The target is a nitroreductase/quinone reductase family protein.

Target sequence: MSRGRLSLVGLAGLPSLRLVTTGRRSGLLRTNDLLYTPYGDRYVVIGSGWGRPNHPAWTLNLTANPHATVIVRGRSVPVVARRVGGPELADVWALAVRNWPAYVLERRLADREFRIFVLSERD

Starting binder sequence: DEVSEFLSQISKKEKKELKKSFKKIADKYSGDDDDDDGDNNGPYSPSFMMAIMDEFKKIAGKLYDKFAKIAKNEPPPEQAQIWPIAALEILSE

Modelled complex:
């Protein structure tokens, strides 16, 4: 991991979205700019928090209210979040690291398991 | 790769200073869990990426100029993601 872990191949044009969640305490809409991993027709988002030990607040917001909106490629897409767990977690993590190896660095720095969500488009 | 080459040219003294600054920036832009569920937090927000980039410019200016040309990000909208990544490498050393 320590050698070649920051490759320009993985840096250019990385997919990102703006996630809009409902604040679990305030009820107000909150926005976060995140990278995402394509997962079929869905979006994987990972609460890595840039390697900080605290979980990002948006992960708690999605846990409390899984209805959210993503803004991606100029479109507002209503989504429903599902927390990834069990056997699927290893597969999703491996996919995310393949697309963004820096998650391994963030995991090391944060020294915690990340909350990972699959976001599926609602009608 | 170009990021590894850039990082290898930053002195130990400069890296120590950068680590201190990056931790401060990360704390400032954290979406903490106290009374509000976080405003505009996230390591890939424009303001966070700019703050990281500015610290590289401040502390390692000559190397910053050289690396910025290679990364083709002056001013760097789509390549701004490279700066938080380079900062993660420094933090992880």
């Amino acid at each position: 991991m320590s050698r070649g872990r920051l490759s320009l191949v993985g840096l250019a044009g990385l997919p990102s979205l703006r996630l809009v969640t409902t604040g679990r305490r305030s009820g107000l809409l909150r926005t976060n700019d995140l990278l995402y991993t394509p997962y079929g027709d869905r979006y994987v988002v990972i609460g890595s928090g840039w390697g900080r030990p605290n979980h990002p607040a948006w992960t708690l917001n999605l846990t409390a209210n899984p209805h959210a909106t993503v803004i991606v490629r100029g479109r507002s897409v209503p989504v429903v979040a599902r927390r990834v767990g069990g056997p699927e977690l290893a597969d999703v993590w491996a996919l995310a690291v393949r697309n963004w190896p820096a998650y391994v660095l963030e995991r090391r720095l944060a020294d915690r398991e990340f909350r990972i969500f699959v976001l599926s488009e609602r009608d | 790769d170009e990021v590894s080459e850039f990082l290898s040219q930053i002195s130990k003294k400069e890296k120590k200073e950068l680590k201190k600054s990056f931790k401060k920036i990360a704390d400032k832009y954290s979406g903490d869990d106290d009374d509000d569920d976080g405003d505009n937090n996230g390591p890939y927000s424009p303001s966070f990426m700019m703050a990281i980039m500015d610290e590289f410019k401040k502390i390692a200016g000559k190397l910053y100029d050289k690396f910025a040309k290679i990364a083709k990000n002056e001013p760097p909208p789509e390549q701004a993601q490279i700066w938080p990544i380079a900062a993660l490498e420094i933090l992880s050393e």

All structures here, and every verdict on how a mutation affects binding, are computed rather than measured.

## Round 1: P84S

P84S, in the binder's helix 5, is predicted to strengthen binding and gives a new incumbent. Proline rests against target Trp50 and hydrogen-bonds to it through the backbone, whereas serine lies against target Trp100. The binder repositions, bringing its Ala80 and Gln81 onto the target's Trp100 to Ala102 stretch, while its Asp36 loses a salt bridge to target Arg30. Removing the rigid proline ring may let the helix settle more comfortably.

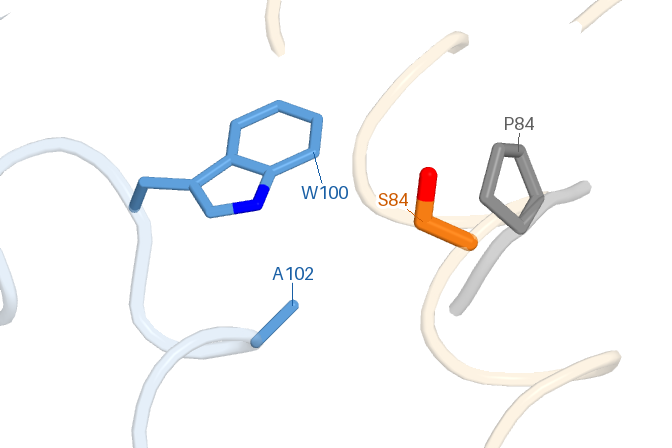
P84S near target Trp100 and Ala102, with the old binder overlaid on the new pose, the old side chain gray, the new one orange and target residues blue. Here and below, any dashes link polar atoms that lie close in one sampled model; the description keeps to bonds found in a majority of the models.

## Round 2: D35E

D35E, in the binder's long acidic loop, is expected to leave affinity about the same, so the incumbent stays. Aspartate only grazes target Arg24 and Ala57, and glutamate brushes these and Arg25 just as lightly. Extending the same charge a little farther seems to matter little at so loose a contact.

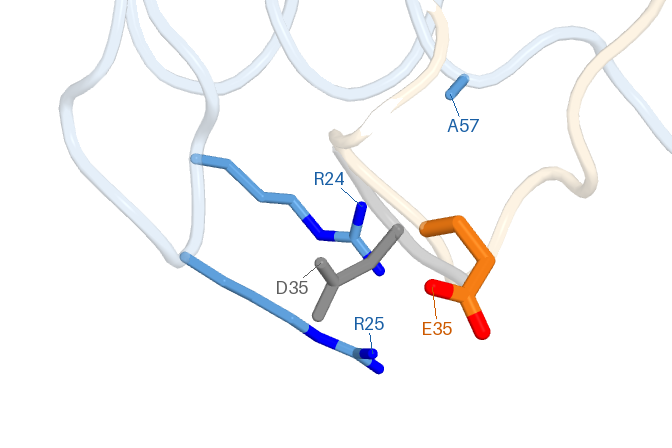
D35E beside target Arg24, Arg25 and Ala57.

## Round 3: P43L and A80L

P43L in the long loop and A80L in helix 5 are together expected to help, and both are carried forward. Leu43 keeps proline's contacts with target Gly49 and Trp50 and also reaches Arg52. Ala80 touches target Leu14 and Trp100, but Leu80 finds no stable partner. As the pose adjusts, binder Tyr44 gains hydrogen bonds to target Ser48 and the Trp50 backbone. A closer fit around Trp50 could explain the gain, though neither mutation can be credited alone.

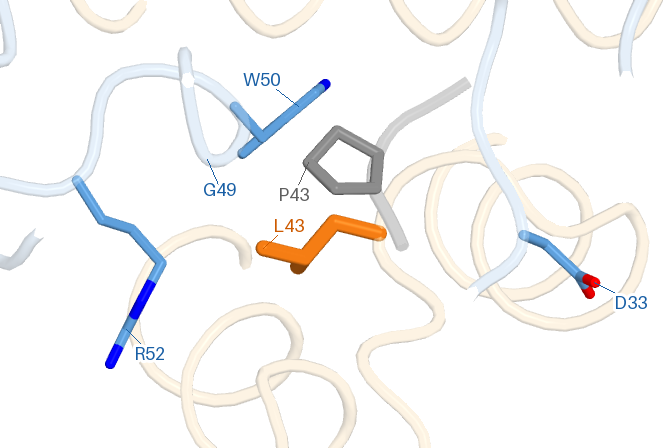
P43L with target Asp33, Gly49, Trp50 and Arg52.

## Round 4: N41D

The loop mutation N41D has little predicted effect on binding and is not kept. Asn41 leans on target Asn32 and hydrogen-bonds to it through its own backbone. Aspartate instead forms a backbone-to-backbone hydrogen bond with target Asp33, apparently an even trade.

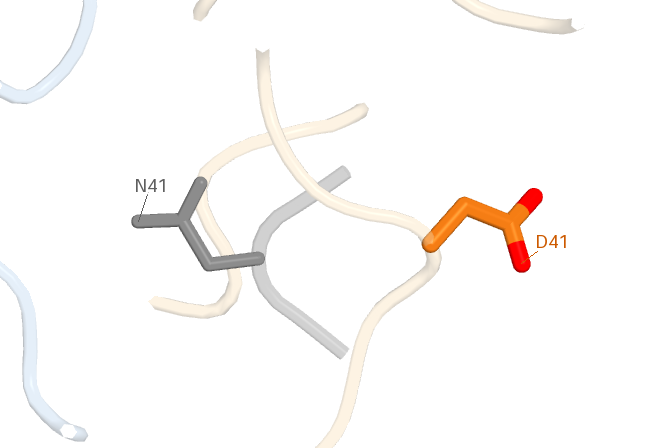
N41D, with the old binder overlaid on the new pose and no target residue near enough to draw.

## Round 5: N41S

With N41S at the same loop position, the design is predicted to bind about as well as the incumbent, which remains. Serine preserves the contact with target Asn32 and pairs its backbone with those of target Thr31 and Asp33. Since asparagine, aspartate and serine fare alike, the main chain probably does most of the work here.

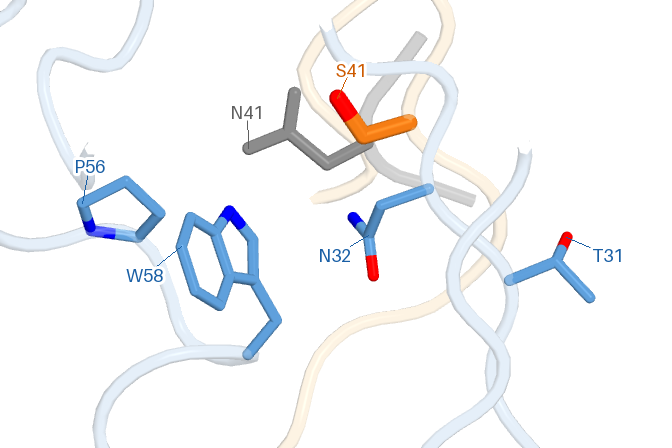
N41S among target Thr31, Asn32, Pro56 and Trp58.

## Round 6: S84M

S84M, in helix 5, is expected to reduce affinity and is dropped. In the incumbent, Ser84 now hydrogen-bonds to target Trp50. Methionine gives up that bond and lies against target Trp100, and the binder moves, separating its Gln81 from target Leu14 and its Ile85 from Trp100. The space by the two tryptophans may be too tight for a long side chain.

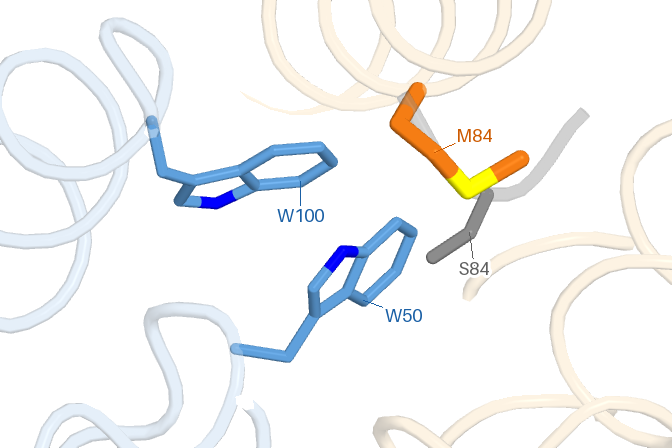
S84M with target Trp50 and Trp100.

## Round 7: L88A

L88A, one turn farther along helix 5, is predicted to weaken binding greatly, so leucine stays. Leu88 spans target Trp50 and Glu106, while alanine touches only Leu105 in an altered pose. New contacts elsewhere, including binder Pro77 with target Gly13, do not compensate. A methyl group probably leaves unfilled a space that needs hydrophobic bulk.

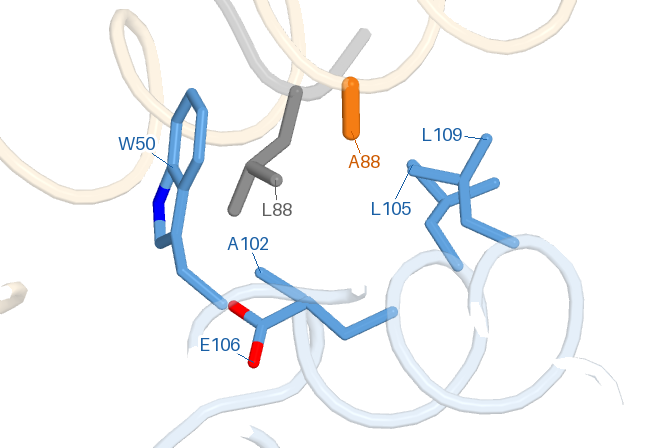
L88A with target Trp50, Ala102, Leu105, Glu106 and Leu109.

## Round 8: M49F

M49F, in helix 3, is expected to enhance affinity and joins the incumbent. Methionine has no lasting contact with the target, but phenylalanine sits against target Trp100. The pose changes, and binder Gln81 trades its hydrogen bond to the backbone of target Leu14 for one to that of Ala102. A flat, rigid ring plausibly covers the tryptophan better than a flexible chain does.

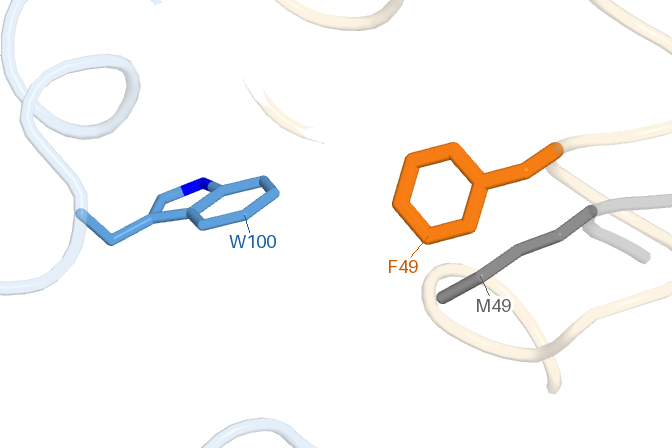
M49F beside target Trp100.

## Round 9: F48Q and S84W

With F48Q in helix 3 and S84W in helix 5, the design is predicted to bind far worse, and neither is kept. Beforehand, Phe48 lies against target Trp50, while Ser84 hydrogen-bonds to Trp50 and touches Trp100. The variant cannot be placed reliably on the target, so its contacts are unknown. Lost aromatic packing, crowding at position 84 or both could be responsible.

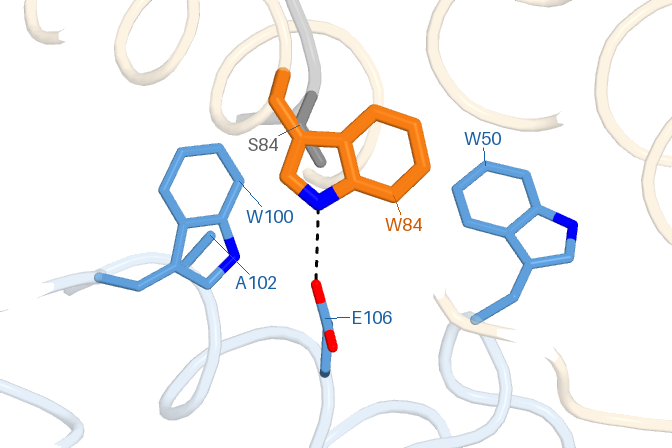
S84W with target Trp50, Trp100, Ala102 and Glu106.

## Round 10: I85L

I85L, in helix 5, is expected to hurt, and the incumbent stands. Isoleucine touches both Ala102 and Leu105 on a target helix, whereas leucine retains only Ala102. The binder also shifts, and its Gln81 loses the hydrogen bond to the Ala102 backbone. The two side chains are the same size, which suggests that isoleucine's branching near the backbone fits this surface better.

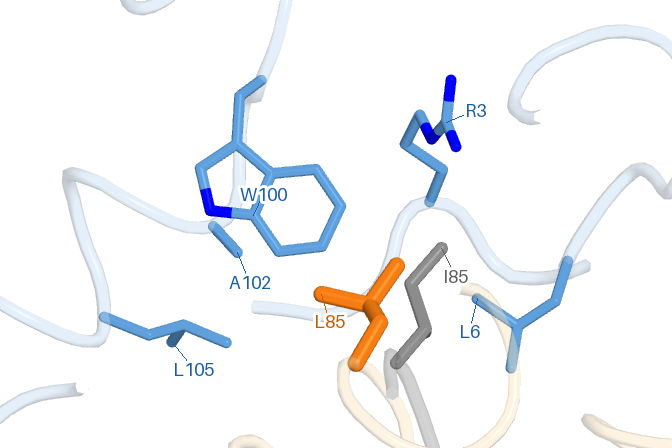
I85L, with the old binder overlaid on the new pose, near target Leu6, Trp100, Ala102 and Leu105.

## Round 11: P77H

Predicted binding is essentially unchanged by P77H, early in helix 5, and the mutation is set aside. Proline rests on target Gly13 and Leu14. Histidine instead meets target Trp100 and hydrogen-bonds to the Asn99 backbone, so one modest set of contacts appears to replace another.

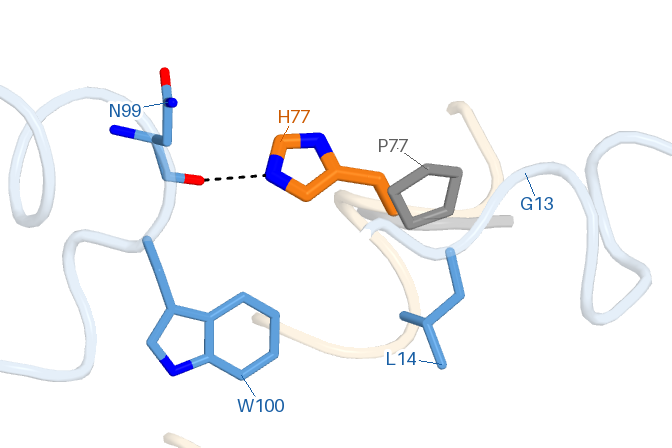
P77H with target Gly13, Leu14, Asn99 and Trp100.

## Round 12: I85L and L88Y

The helix 5 pair I85L and L88Y is predicted to weaken binding and is discarded. This time Leu85 keeps isoleucine's contacts with target Ala102 and Leu105. Tyr88 retains leucine's partners, adds target Ala102 and Leu109, and hydrogen-bonds to Trp50 and Glu106, while binder Ser84 loses its bond to Trp50. These richer contacts do not explain the decline. Since I85L is unfavorable alone, tyrosine cannot be assigned the blame.

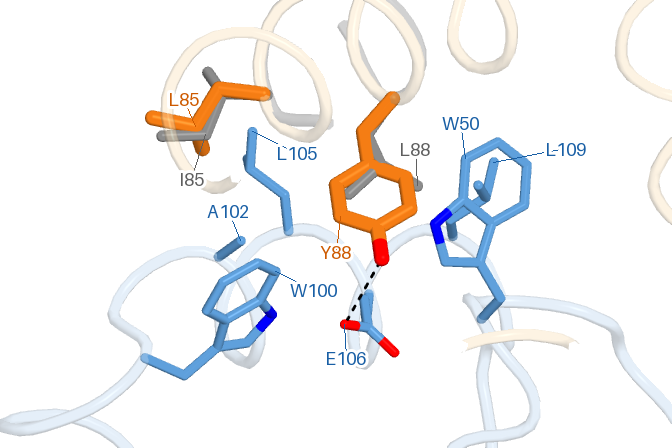
L88Y and I85L with target Trp50, Trp100, Ala102, Leu105, Glu106 and Leu109.

## Round 13: A26V

A26V, in helix 2, is expected neither to help nor to hurt, so alanine stays. Valine keeps the contact with target Trp50 and extends to Arg52. Meanwhile, binder Asp32 loses its salt bridge to Arg52 and binder Ser84 its hydrogen bond to Trp50, which may offset the extra packing.

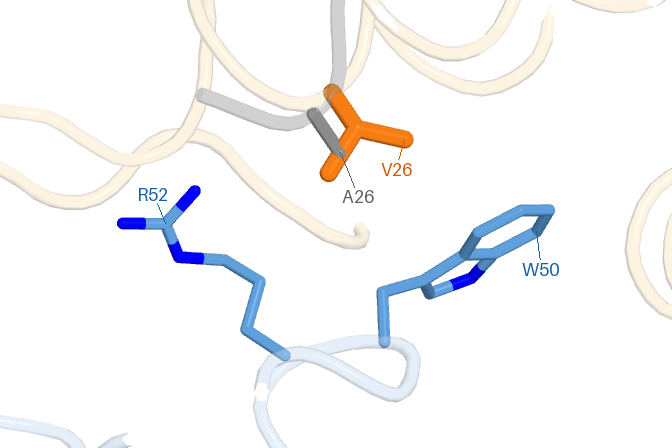
A26V beside target Trp50 and Arg52.

## Round 14: K72E

K72E, in helix 4, leaves predicted affinity about where it is and is not adopted. Neither lysine nor glutamate makes a persistent contact with the target, which is probably why reversing the charge is tolerated.

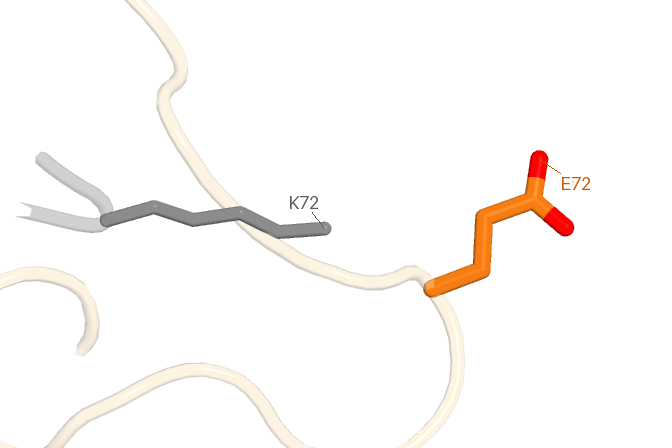
K72E, with the old binder overlaid on the new pose and no target residue within drawing range.

## Round 15: L43E

The loop mutation L43E is expected to reduce affinity, and the incumbent keeps leucine. Both side chains touch target Gly49 and Trp50, but with glutamate the pose changes. Binder Asp36 loses its hold on target Arg24, and binder Asp37 parts from target Gly23 and Ser26. A likely cost is that a charged group must shed water to occupy a largely nonpolar spot.

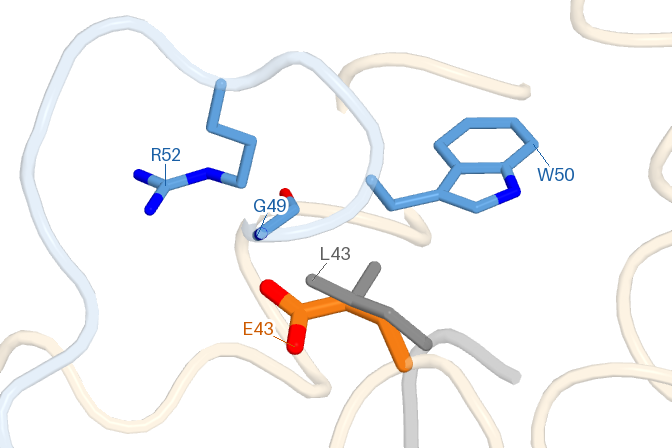
L43E near target Gly49, Trp50 and Arg52.

## Round 16: D36E

D36E, in the acidic loop, is predicted to make little difference and is not carried forward. Asp36 lies against target Arg25, forms a salt bridge with it, and hydrogen-bonds through its backbone to target Arg24. Glutamate keeps only the backbone bond, suggesting that the salt bridge contributes little.

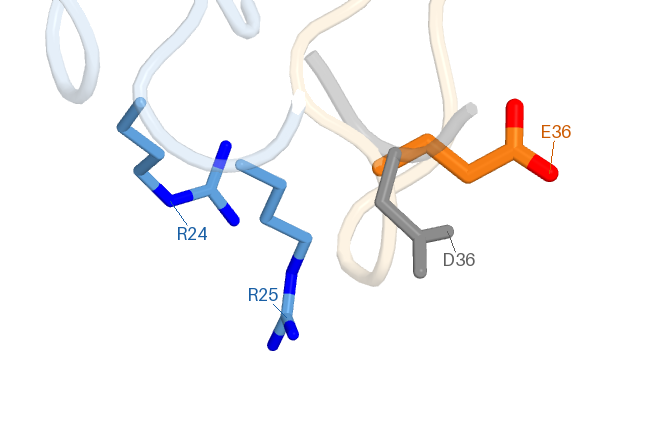
D36E beside target Arg24 and Arg25.

## Round 17: D36P and S84T

Combining D36P in the loop with S84T in helix 5 is expected to preserve affinity, leaving the incumbent in place. Proline gives up aspartate's contacts with target Arg24 and Arg25, while binder Asp39 finds the backbone of target Ala57 and Trp58. Threonine lacks serine's hydrogen bond to target Trp50 but touches both Trp50 and Trp100. Unless the mutations offset each other, small size may matter more than that bond at position 84.

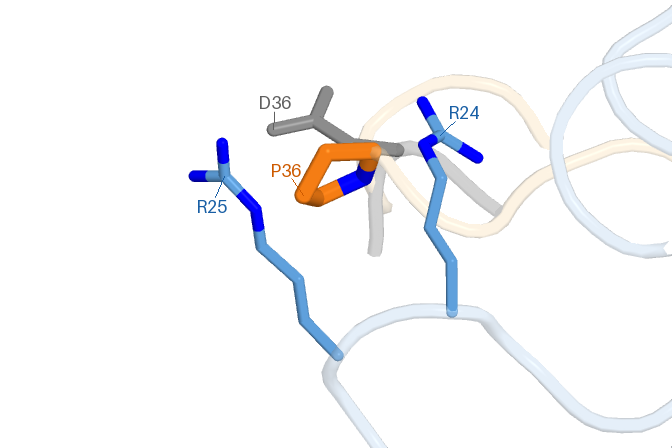
D36P with target Arg24 and Arg25.

## Round 18: F48Q

On its own, F48Q in helix 3 is predicted to weaken binding severely and is rejected. Phe48 presses against target Trp50, and with glutamine no dependable bound arrangement emerges. A polar amide presumably cannot replace the ring's hydrophobic surface. This mutation is enough to account for the loss in round 9, leaving the effect of S84W unresolved.

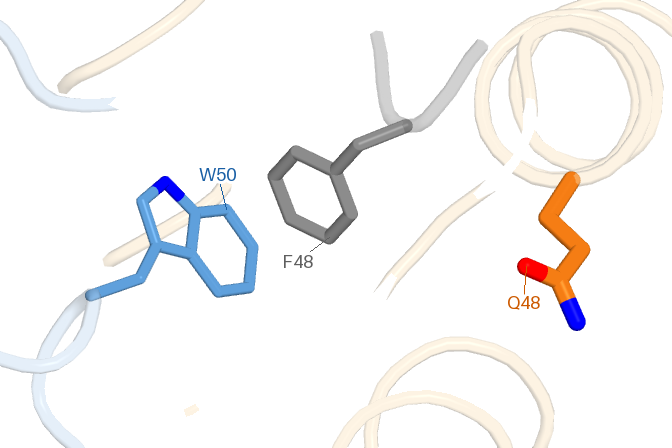
F48Q beside target Trp50, with the variant overlaid on the earlier design's pose.

## Round 19: D37S and L88F

With D37S in the loop and L88F in helix 5, the design is predicted to bind much like the incumbent, and neither is kept. Asp37 touches target Gly23, hydrogen-bonds to Ser26 and Asn61, and forms a salt bridge with Arg30, whereas serine offers just a backbone bond to Arg30. Phe88 keeps leucine's contacts with target Trp50, Leu105 and Glu106 and adds Ala102 and Leu109. The ring seems to fit, although a gain at one position could mask a loss at the other.

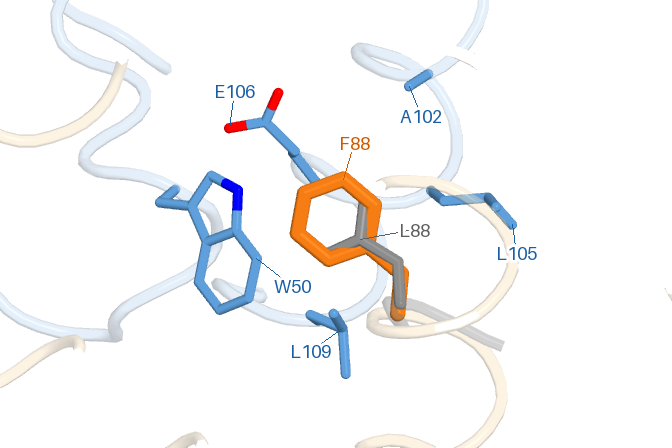
L88F with target Trp50, Ala102, Leu105, Glu106 and Leu109.

## The final design

The best design is the incumbent from round 8, which carries P43L, M49F, A80L and P84S and is predicted to bind far better than the starting binder.

Final binder sequence: DEVSEFLSQISKKEKKELKKSFKKIADKYSGDDDDDDGDNNGLYSPSFFMAIMDEFKKIAGKLYDKFAKIAKNEPPPEQLQIWSIAALEILSE

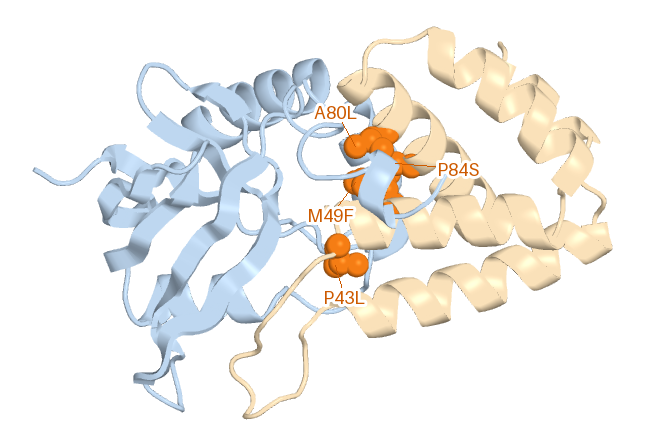
The whole final complex, with the target pale blue, the binder pale orange and side chains that differ from the start shown as orange spheres.

## What the predictions favor

The predictions favor a binder that surrounds target Trp50 with hydrophobic side chains. The strongest evidence is for binder Phe48 and a bulky residue such as leucine at position 88, with support from Leu43. On the neighboring surface, they favor binder Phe49 against target Trp100, a small residue such as serine at position 84 beside both tryptophans, and isoleucine at 85 against target Ala102 and Leu105.

The binder's acidic loop complements target Arg25, Arg30 and Arg52, but positions 35, 36 and 41 accept the substitutions tried with little predicted change. Extra contacts alone are a poor guide to improvement.

The changes to avoid, according to the predictions, are a polar residue such as glutamine at binder position 48, truncation to alanine at 88, a negative charge at 43, proline or a long chain such as methionine at 84, and even the conservative swap to leucine at 85.